# Replacements in a nanobody against a HEAT repeat protein

The target is a HEAT repeat domain-containing protein from Clostridiaceae.

Target sequence: MAKERSPQSDLNKNLESMLSNAKLRHFVRWFTDGQDESKWEQLSNNYFNNISLDKARELYLEKKDVQDAILYVTKFQKDLNLVKIYNSMMKKAMEGDTNAANWIIKFSESDFFDDKEDKLKKLTSRLKLNFEDNDNE

Starting nanobody, numbered sequentially rather than by an antibody scheme: QVQLVESGGGLVQPGGSLRLSCAASGSDISDFDVGWYRQAPGEQRESVASMSTNGKTDYADSVKGRFTISRDNAKNTVALQMNSLKPEDTAVYYCHADKNEFWDFDHYWGQGTQVTVSS

The predicted pose of the binder on its target:
Amino acid sequence: MAKERSPQSDLNKNLESMLSNAKLRHFVRWFTDGQDESKWEQLSNNYFNNISLDKARELYLEKKDVQDAILYVTKFQKDLNLVKIYNSMMKKAMEGDTNAANWIIKFSESDFFDDKEDKLKKLTSRLKLNFEDNDNE
Amino acid sequence: QVQLVESGGGLVQPGGSLRLSCAASGSDISDFDVGWYRQAPGEQRESVASMSTNGKTDYADSVKGRFTISRDNAKNTVALQMNSLKPEDTAVYYCHADKNEFWDFDHYWGQGTQVTVSS
């Protein structure tokens, strides 16, 4: 019996296993979601005992588990976002937009499609699971 | 919607013990990282103890060896055993639940229970 799981469920579980302290996921989320400094005070009050942002960067960015988690989250989001950009540019190119067509040609010459079958299959699976919940820009 | 209700606070002499309890309702607490925070008058709220959904614990240096966090998922409760209490442990203690979901900010606080350590 096959059980479907969302990528977000796997993300939460993997991060829990990576991080030495569960509270650190809030620093990782803040860092990977644009590092909005105006939100740091409330985040620190909630989870980090009101330490300053400079202190948090000093304490946490040098930790291996935090570095690994930041990279993991960044990679998780990157491939999906590139596929969304690709699809948007392909649609414009097929409508005659020459700037989009040039972008598609240059992107196709990159290593994004190396080992095409594996990369494409993996990205298609991720796109299906995340497409419905994501807001386009 | 999760509601957290603390109990077990009170007045105790230095060296004494108290056990705080936090009853959760509205959701299964097994899906949450749980913790205890405290706030003394004129001070900012600070983390005391936490336990992730997989059972990993973390304690403030000032309470290590004296305080123990536990949870009972079947009873939907969180507890804090406080031993060897000191006057500096005097504070309002708050139960905290933080949903184990990376993209959400959902978290919940109890109303607090007063702990006073005084001779």

Every structure and every effect on binding reported here comes from computation, not experiment.

## Candidate 1

The binder takes three replacements: N to G at position 54 and K to Q at position 56, in CDR2, and F to Y at position 102, in CDR3. N54 packs on target E16 with a backbone hydrogen bond, and K56 bonds to the target L19 backbone. F102 packs against target L11, L15, V28, R29 and V73.

The predicted result is a loss of affinity. No reliable pose emerges, so the cause cannot be traced, and the starting design remains the reference.

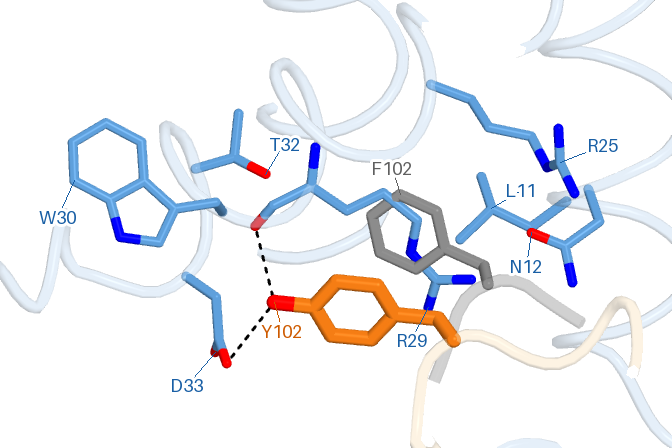
F to Y at position 102 near target L11, N12, R29 and T32, with the old side chain gray, the new one orange and target residues blue. Only one of the repeated predictions is pictured each time, with dashes for its possible hydrogen bonds; the text counts only contacts that most of the models share.

## Candidate 2

The replacements are D to V at position 33 (CDR1) and H to N at position 107 (CDR3). D33 forms a salt bridge with target R25 but lies near the like-charged E16. H107 packs on target N46 and hydrogen-bonds to Y47.

This variant shows essentially unchanged predicted binding and is not kept. V33 packs on target A22, and N107 retains the bond to target Y47, while binder D98 loses its own. Gains and losses may roughly cancel.

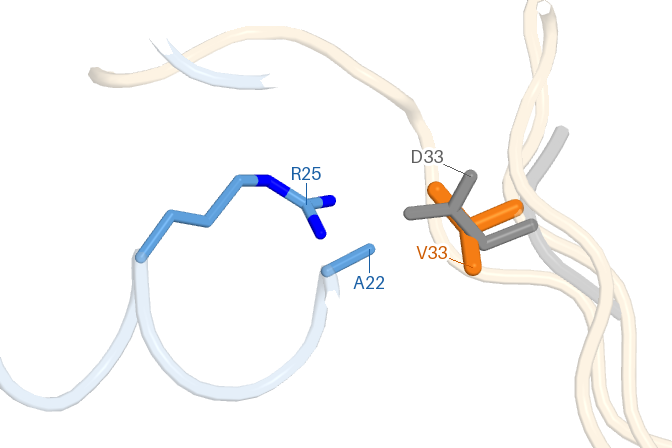
D to V at position 33, with target A22 and R25.

## Candidate 3

The replacements are S to A at position 52 (CDR2) and F to Y at position 105 (CDR3). S52 only grazes target E16 and A22, while F105 packs on target R29.

Once both are in the sequence, predicted affinity is higher, and this becomes the reference. A52 remains a marginal contact. Y105 adds a hydrogen bond to target R29, as does the backbone of binder D104, though two backbone bonds disappear elsewhere. The bonds to R29 may help here, but neither replacement is tested alone.

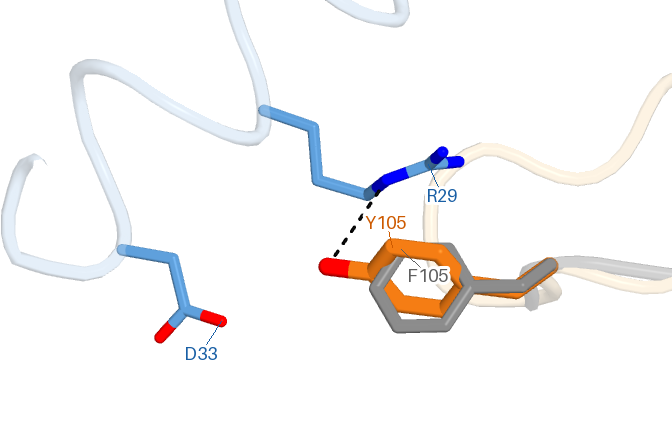
F to Y at position 105, with target R29 and D33.

## Candidate 4

CDR3 takes E to T at position 101 and F to Y at position 102. E101 hydrogen-bonds to target N12. F102 sits among target L11, L15, R25, V28, R29 and V73, with backbone bonds to N12 and R29.

This variant is a weaker predicted binder than the reference and is dropped. Its pose is uncertain. Y102 is shared with candidate 1, hinting that a hydroxyl is unwelcome in this largely nonpolar patch.

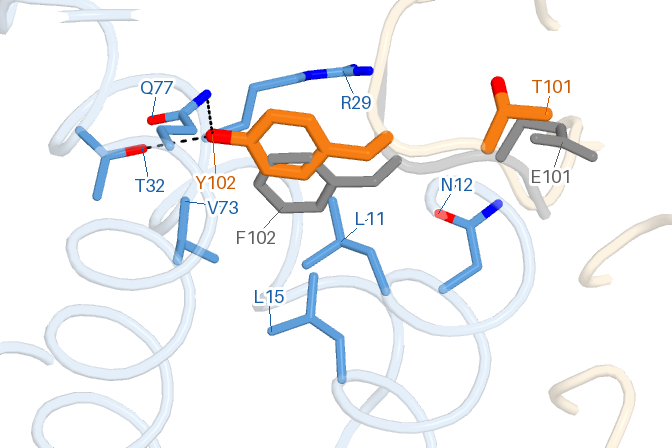
E to T at position 101 and F to Y at position 102, with target L11, N12, L15, R29 and V73.

## Candidate 5

CDR3 takes E to R at position 101 and H to D at position 107. The old residues hydrogen-bond to target N12 and Y47, respectively.

For predicted binding, the pair is strongly detrimental, and the reference stands. The candidate has no dependable pose. One replacement reverses a charge and the other introduces one, and this result alone cannot separate their effects.

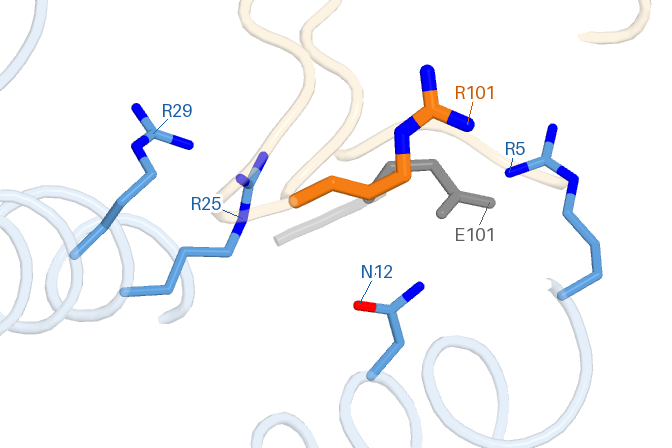
E to R at position 101, laid onto the earlier design's pose, with target N12, R25 and R29.

## Candidate 6

The replacements are N to K at position 54 and F to E at position 102. N54 rests on target E16, and F102 occupies the patch around target L11, L15 and V73.

A large loss of affinity is predicted, and the pair is discarded. No trustworthy pose is found. Burying a carboxylate among nonpolar side chains is usually costly, which makes E102 a likely cause, although K54 may contribute.

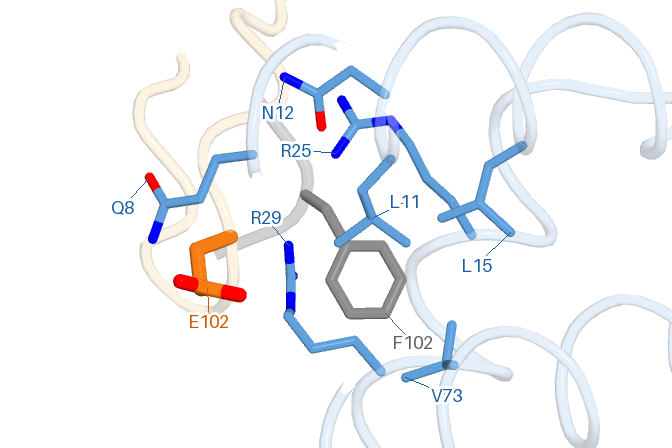
F to E at position 102, laid onto the earlier design's pose, with target L11, L15, R25, R29 and V73.

## Candidate 7

The replacements are D to Y at position 58 (CDR2) and D to M at position 98 (CDR3). D58 packs on and hydrogen-bonds to N21 in a target loop. D98 forms a salt bridge with target R25, bonds to H26 and Y47, and packs on Y47.

The variant shows greatly reduced predicted binding and is set aside. Its placement is unresolved. Methionine cannot form the salt bridge and tyrosine is much bulkier than aspartate, so either could disturb these polar contacts.

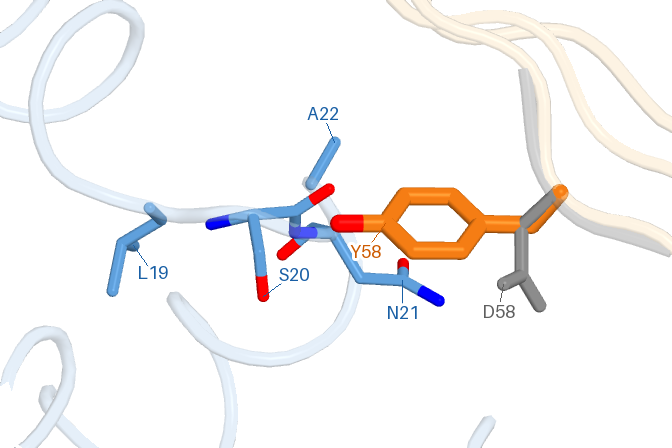
D to Y at position 58, laid onto the earlier design's pose, with target L19, S20, N21 and A22.

## Candidate 8

The replacements are D to S at position 28 (CDR1) and K to L at position 99 (CDR3). D28 has no lasting target contact, and K99 bonds to target R25 through the backbone.

With both in place, predicted affinity is about the same, so the reference is retained. S28 also makes no steady contact, and L99 preserves the bond. A backbone interaction can survive a change of side chain, which probably explains the tolerance.

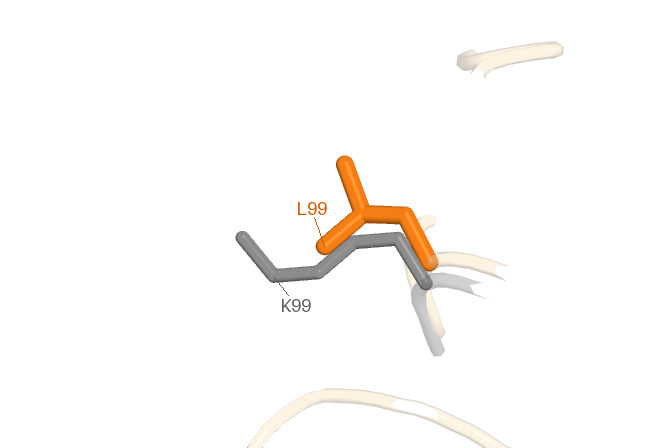
K to L at position 99, with no target residue close enough to be drawn.

## Candidate 9

The replacements are F to L at position 102 and Y to F at position 105. F102 packs between the target helices carrying L11, V28 and V73, and Y105 packs on and bonds to target R29.

This variant is expected to bind more weakly than the reference and is not carried forward. L102 keeps most of the packing but loses target V28. Target R29 also loses its hydrogen bonds to binder positions 102, 104 and 105. Leucine may fill the patch less well, though the reversal at 105 confounds the comparison.

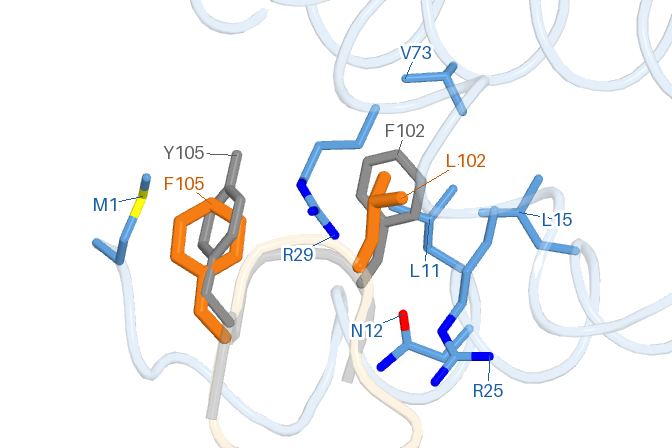
F to L at position 102 and Y to F at position 105, with target L11, L15, R29 and V73.

## Candidate 10

The replacements are K to T at position 56 and W to K at position 103 (CDR3). K56 bonds to the backbone of target E16, S17 and L19. W103 packs on target Q8, L11, R29, V73 and Q77.

The combination is predicted to be highly detrimental to binding and is dropped. There is no credible pose to inspect. Threonine probably lacks lysine's reach to the target backbone, and K103 lacks the broad packing surface of an indole.

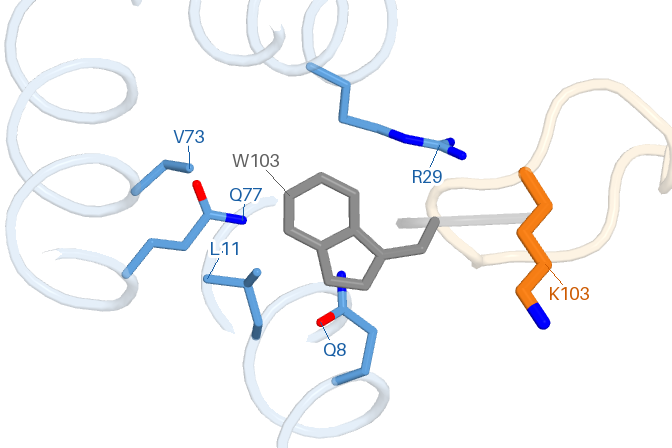
W to K at position 103, with target Q8, L11, R29, V73 and Q77.

## Candidate 11

The replacements are D to V at position 33 and E to R at position 101. D33 pairs with target R25 while lying near E16, and E101 bonds to target N12.

The prediction is a gain in affinity, making this the reference. V33 packs on target A22, while R101 only brushes N12 and R25. Binder A52 and T53 now pack on target E16, and binder N100 regains a backbone bond to target N12, although bonds to Y47 and R29 are lost. Relieving repulsion near E16 may help, but V33 brought no gain in candidate 2 and R101 was part of a large loss in candidate 5. The accompanying changes evidently matter.

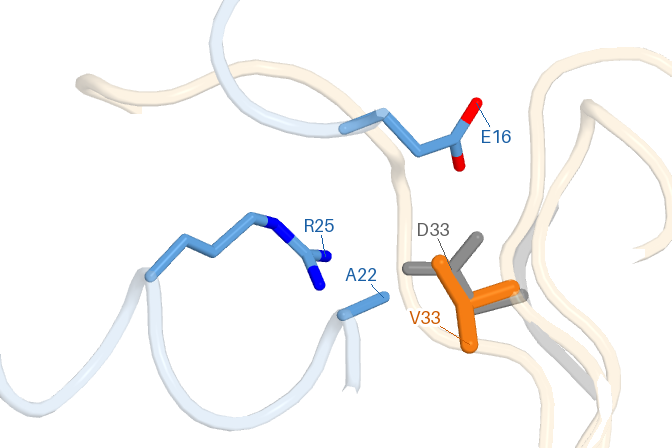
D to V at position 33, with target E16, A22 and R25.

## Candidate 12

CDR3 takes D to E at position 98 and N to P at position 100. D98 engages target R25, H26 and Y47, and N100 makes a backbone bond to target N12.

This variant shows far poorer predicted binding and is discarded. Its pose is unreliable. Glutamate keeps the charge but carries it farther out, while proline constrains the loop and removes a backbone NH. Either could misalign CDR3.

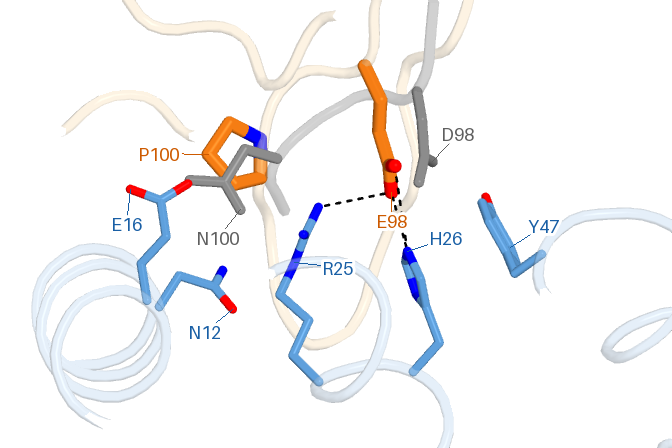
D to E at position 98 and N to P at position 100, with target N12, R25, H26 and Y47.

## Candidate 13

CDR3 takes Y to I at position 105 and D to N at position 106. Y105 packs on and bonds to target R29, whereas D106 has no stable target contact.

Once these are introduced, modelled affinity rises, and both are carried forward. I105 still packs on target R29 without the hydrogen bond, and N106 makes no steady contact. Binder H96 and W103 lose packing on target Y47 and R29, respectively. The contacts do not explain the gain, but the tyrosine's bond appears dispensable.

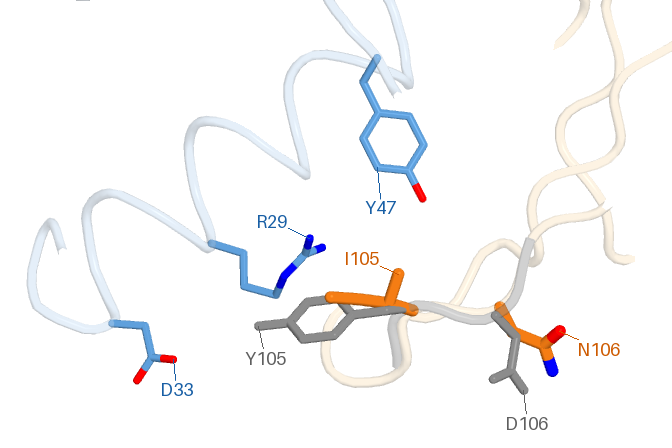
Y to I at position 105 and D to N at position 106, with target R29, D33 and Y47.

## Candidate 14

The replacements are T to K at position 53 (CDR2) and R to P at position 101. T53 packs on target E16 and makes both side-chain and backbone hydrogen bonds with it. R101 lightly touches target N12 and R25.

This variant is a much weaker predicted binder than the reference, which stays. No convincing pose results. Lysine may be too long to reproduce threonine's fit, despite complementing the charge of target E16, and proline may distort the loop just before binder F102.

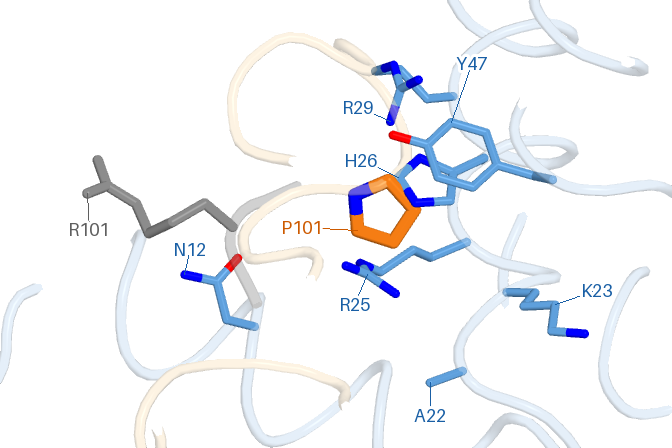
R to P at position 101, laid onto the earlier design's pose, with target N12, R25 and R29.

## Candidate 15

The replacements are F to Y at position 32 (CDR1), K to L at position 99 and I to G at position 105. F32 has no persistent target contact, K99 makes a backbone bond to target R25, and I105 packs on target R29.

For predicted binding, the set is beneficial, and it becomes the reference. L99 keeps the backbone bond, while neither Y32 nor G105 holds a target contact. Binder W103 picks up packing on target Q8, and binder S47 loses a bond to target K23. Glycine might let CDR3 settle more comfortably, but the contacts offer no clear explanation.

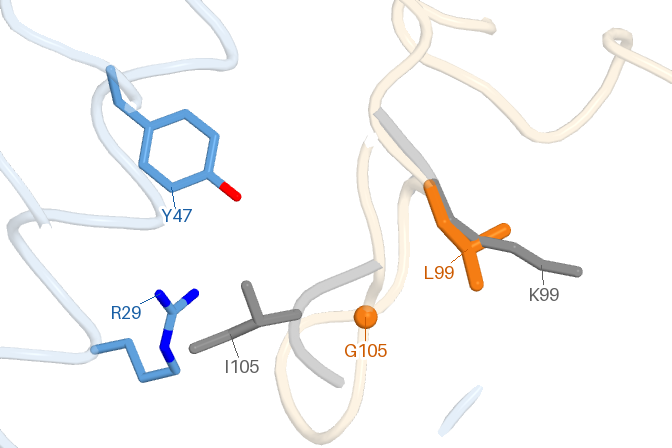
K to L at position 99 and I to G at position 105, with target R29 and Y47.

## Candidate 16

CDR3 takes D to E at position 98 and N to S at position 100. D98 forms a salt bridge with target R25 and a hydrogen bond with H26. N100 bonds to target N12 through the backbone.

A steep drop in affinity is predicted, and the reference holds. The pose is again uncertain. This resembles candidate 12 without the proline, suggesting that aspartate's length matters at 98, although N100 is replaced both times.

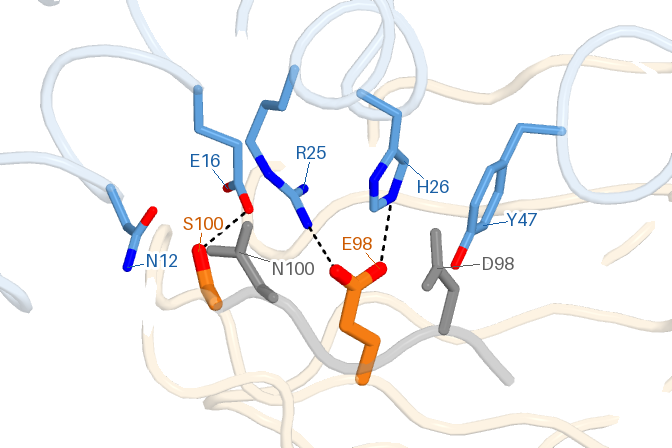
D to E at position 98 and N to S at position 100, with target N12, R25, H26 and Y47.

## Candidate 17

The replacements are N to Q at position 54 and W to Y at position 103. N54 packs on target E16 with a backbone bond, and W103 packs on target Q8, L11, F76 and Q77.

The variant shows sharply reduced predicted binding and is not kept. Q54 merely skims target K13, E16 and S17, and Y103 only brushes R29. Binder F102 gains target Q8 but loses L15 and R25, and binder K56 loses its bond to target E16. Both loops seem to loosen, so even conservative changes in size may spoil the fit.

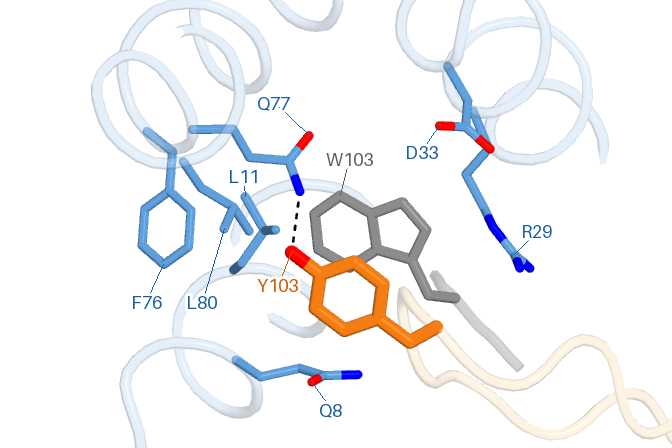
W to Y at position 103, with target Q8, L11, R29, F76 and Q77.

## Candidate 18

The replacements are D to Q at position 58 and F to Y at position 102. D58 packs on and bonds to target N21, and F102 fills the patch around target L11, L15, V28 and V73.

With this pair in the sequence, predicted affinity is much lower, and the reference is unchanged. Q58 still packs on target N21 but bonds to the S20 backbone instead, and binder K56 loses its bond to target S17. Y102 keeps most of the packing and adds bonds to target T32 and the R29 backbone. These may not repay the cost of burying a hydroxyl, or the shifted CDR2 contacts may be responsible.

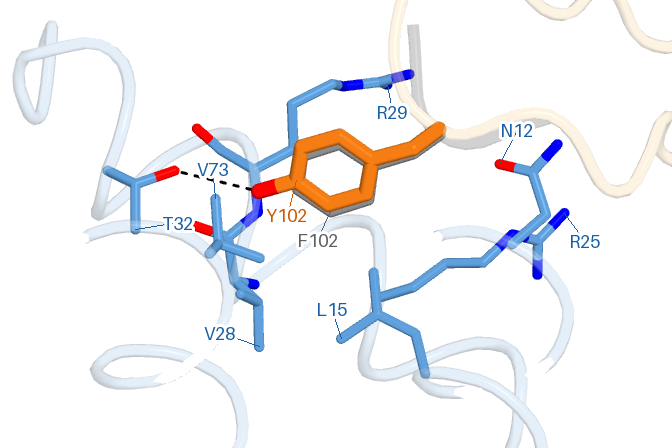
F to Y at position 102, with target L15, V28, R29, T32 and V73.

## What the target asks of a binder

The best design is candidate 15, which has a confidently modelled interface and far better predicted binding than the start.

Final sequence: QVQLVESGGGLVQPGGSLRLSCAASGSDISDYVVGWYRQAPGEQRESVASMATNGKTDYADSVKGRFTISRDNAKNTVALQMNSLKPEDTAVYYCHADLNRFWDGNHYWGQGTQVTVSS

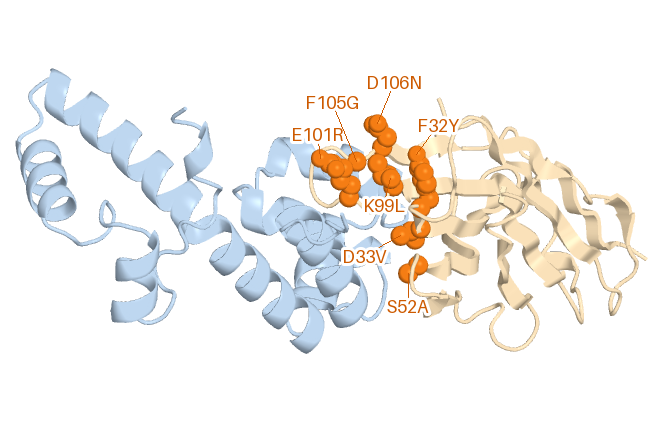
The final complex, with the target pale blue, the binder pale orange and side chains that differ from the start as orange spheres.

The predictions favor two aromatic anchors in CDR3: F102 against target L11, L15, V28 and V73, and W103 against target Q8, L11, F76 and Q77. They also favor a short acid, D98, facing target R25 and H26. In CDR2, they favor compact polar T53 and N54 at target E16, a long K56 reaching the target backbone, and D58 at target N21. Every candidate altering one of these positions fares worse, though always with another replacement present.

Binder positions 99 and 100 contribute backbone bonds, and 99 accepts lysine or leucine. Binder H96 and H107 pack on target Y47, while framework residues 44, 45 and 47 meet target N50, N45 and N49. The room for change lies around the anchors: the best design carries small A52, nonpolar V33 on target A22, and Y32, L99, R101, G105 and N106.

The predictions argue against polar or charged groups at 102, smaller side chains at 102 or 103, longer ones at 53, 54, 58 or 98, and proline at 100 or 101. Extra hydrogen bonds alone do not ensure better predicted binding.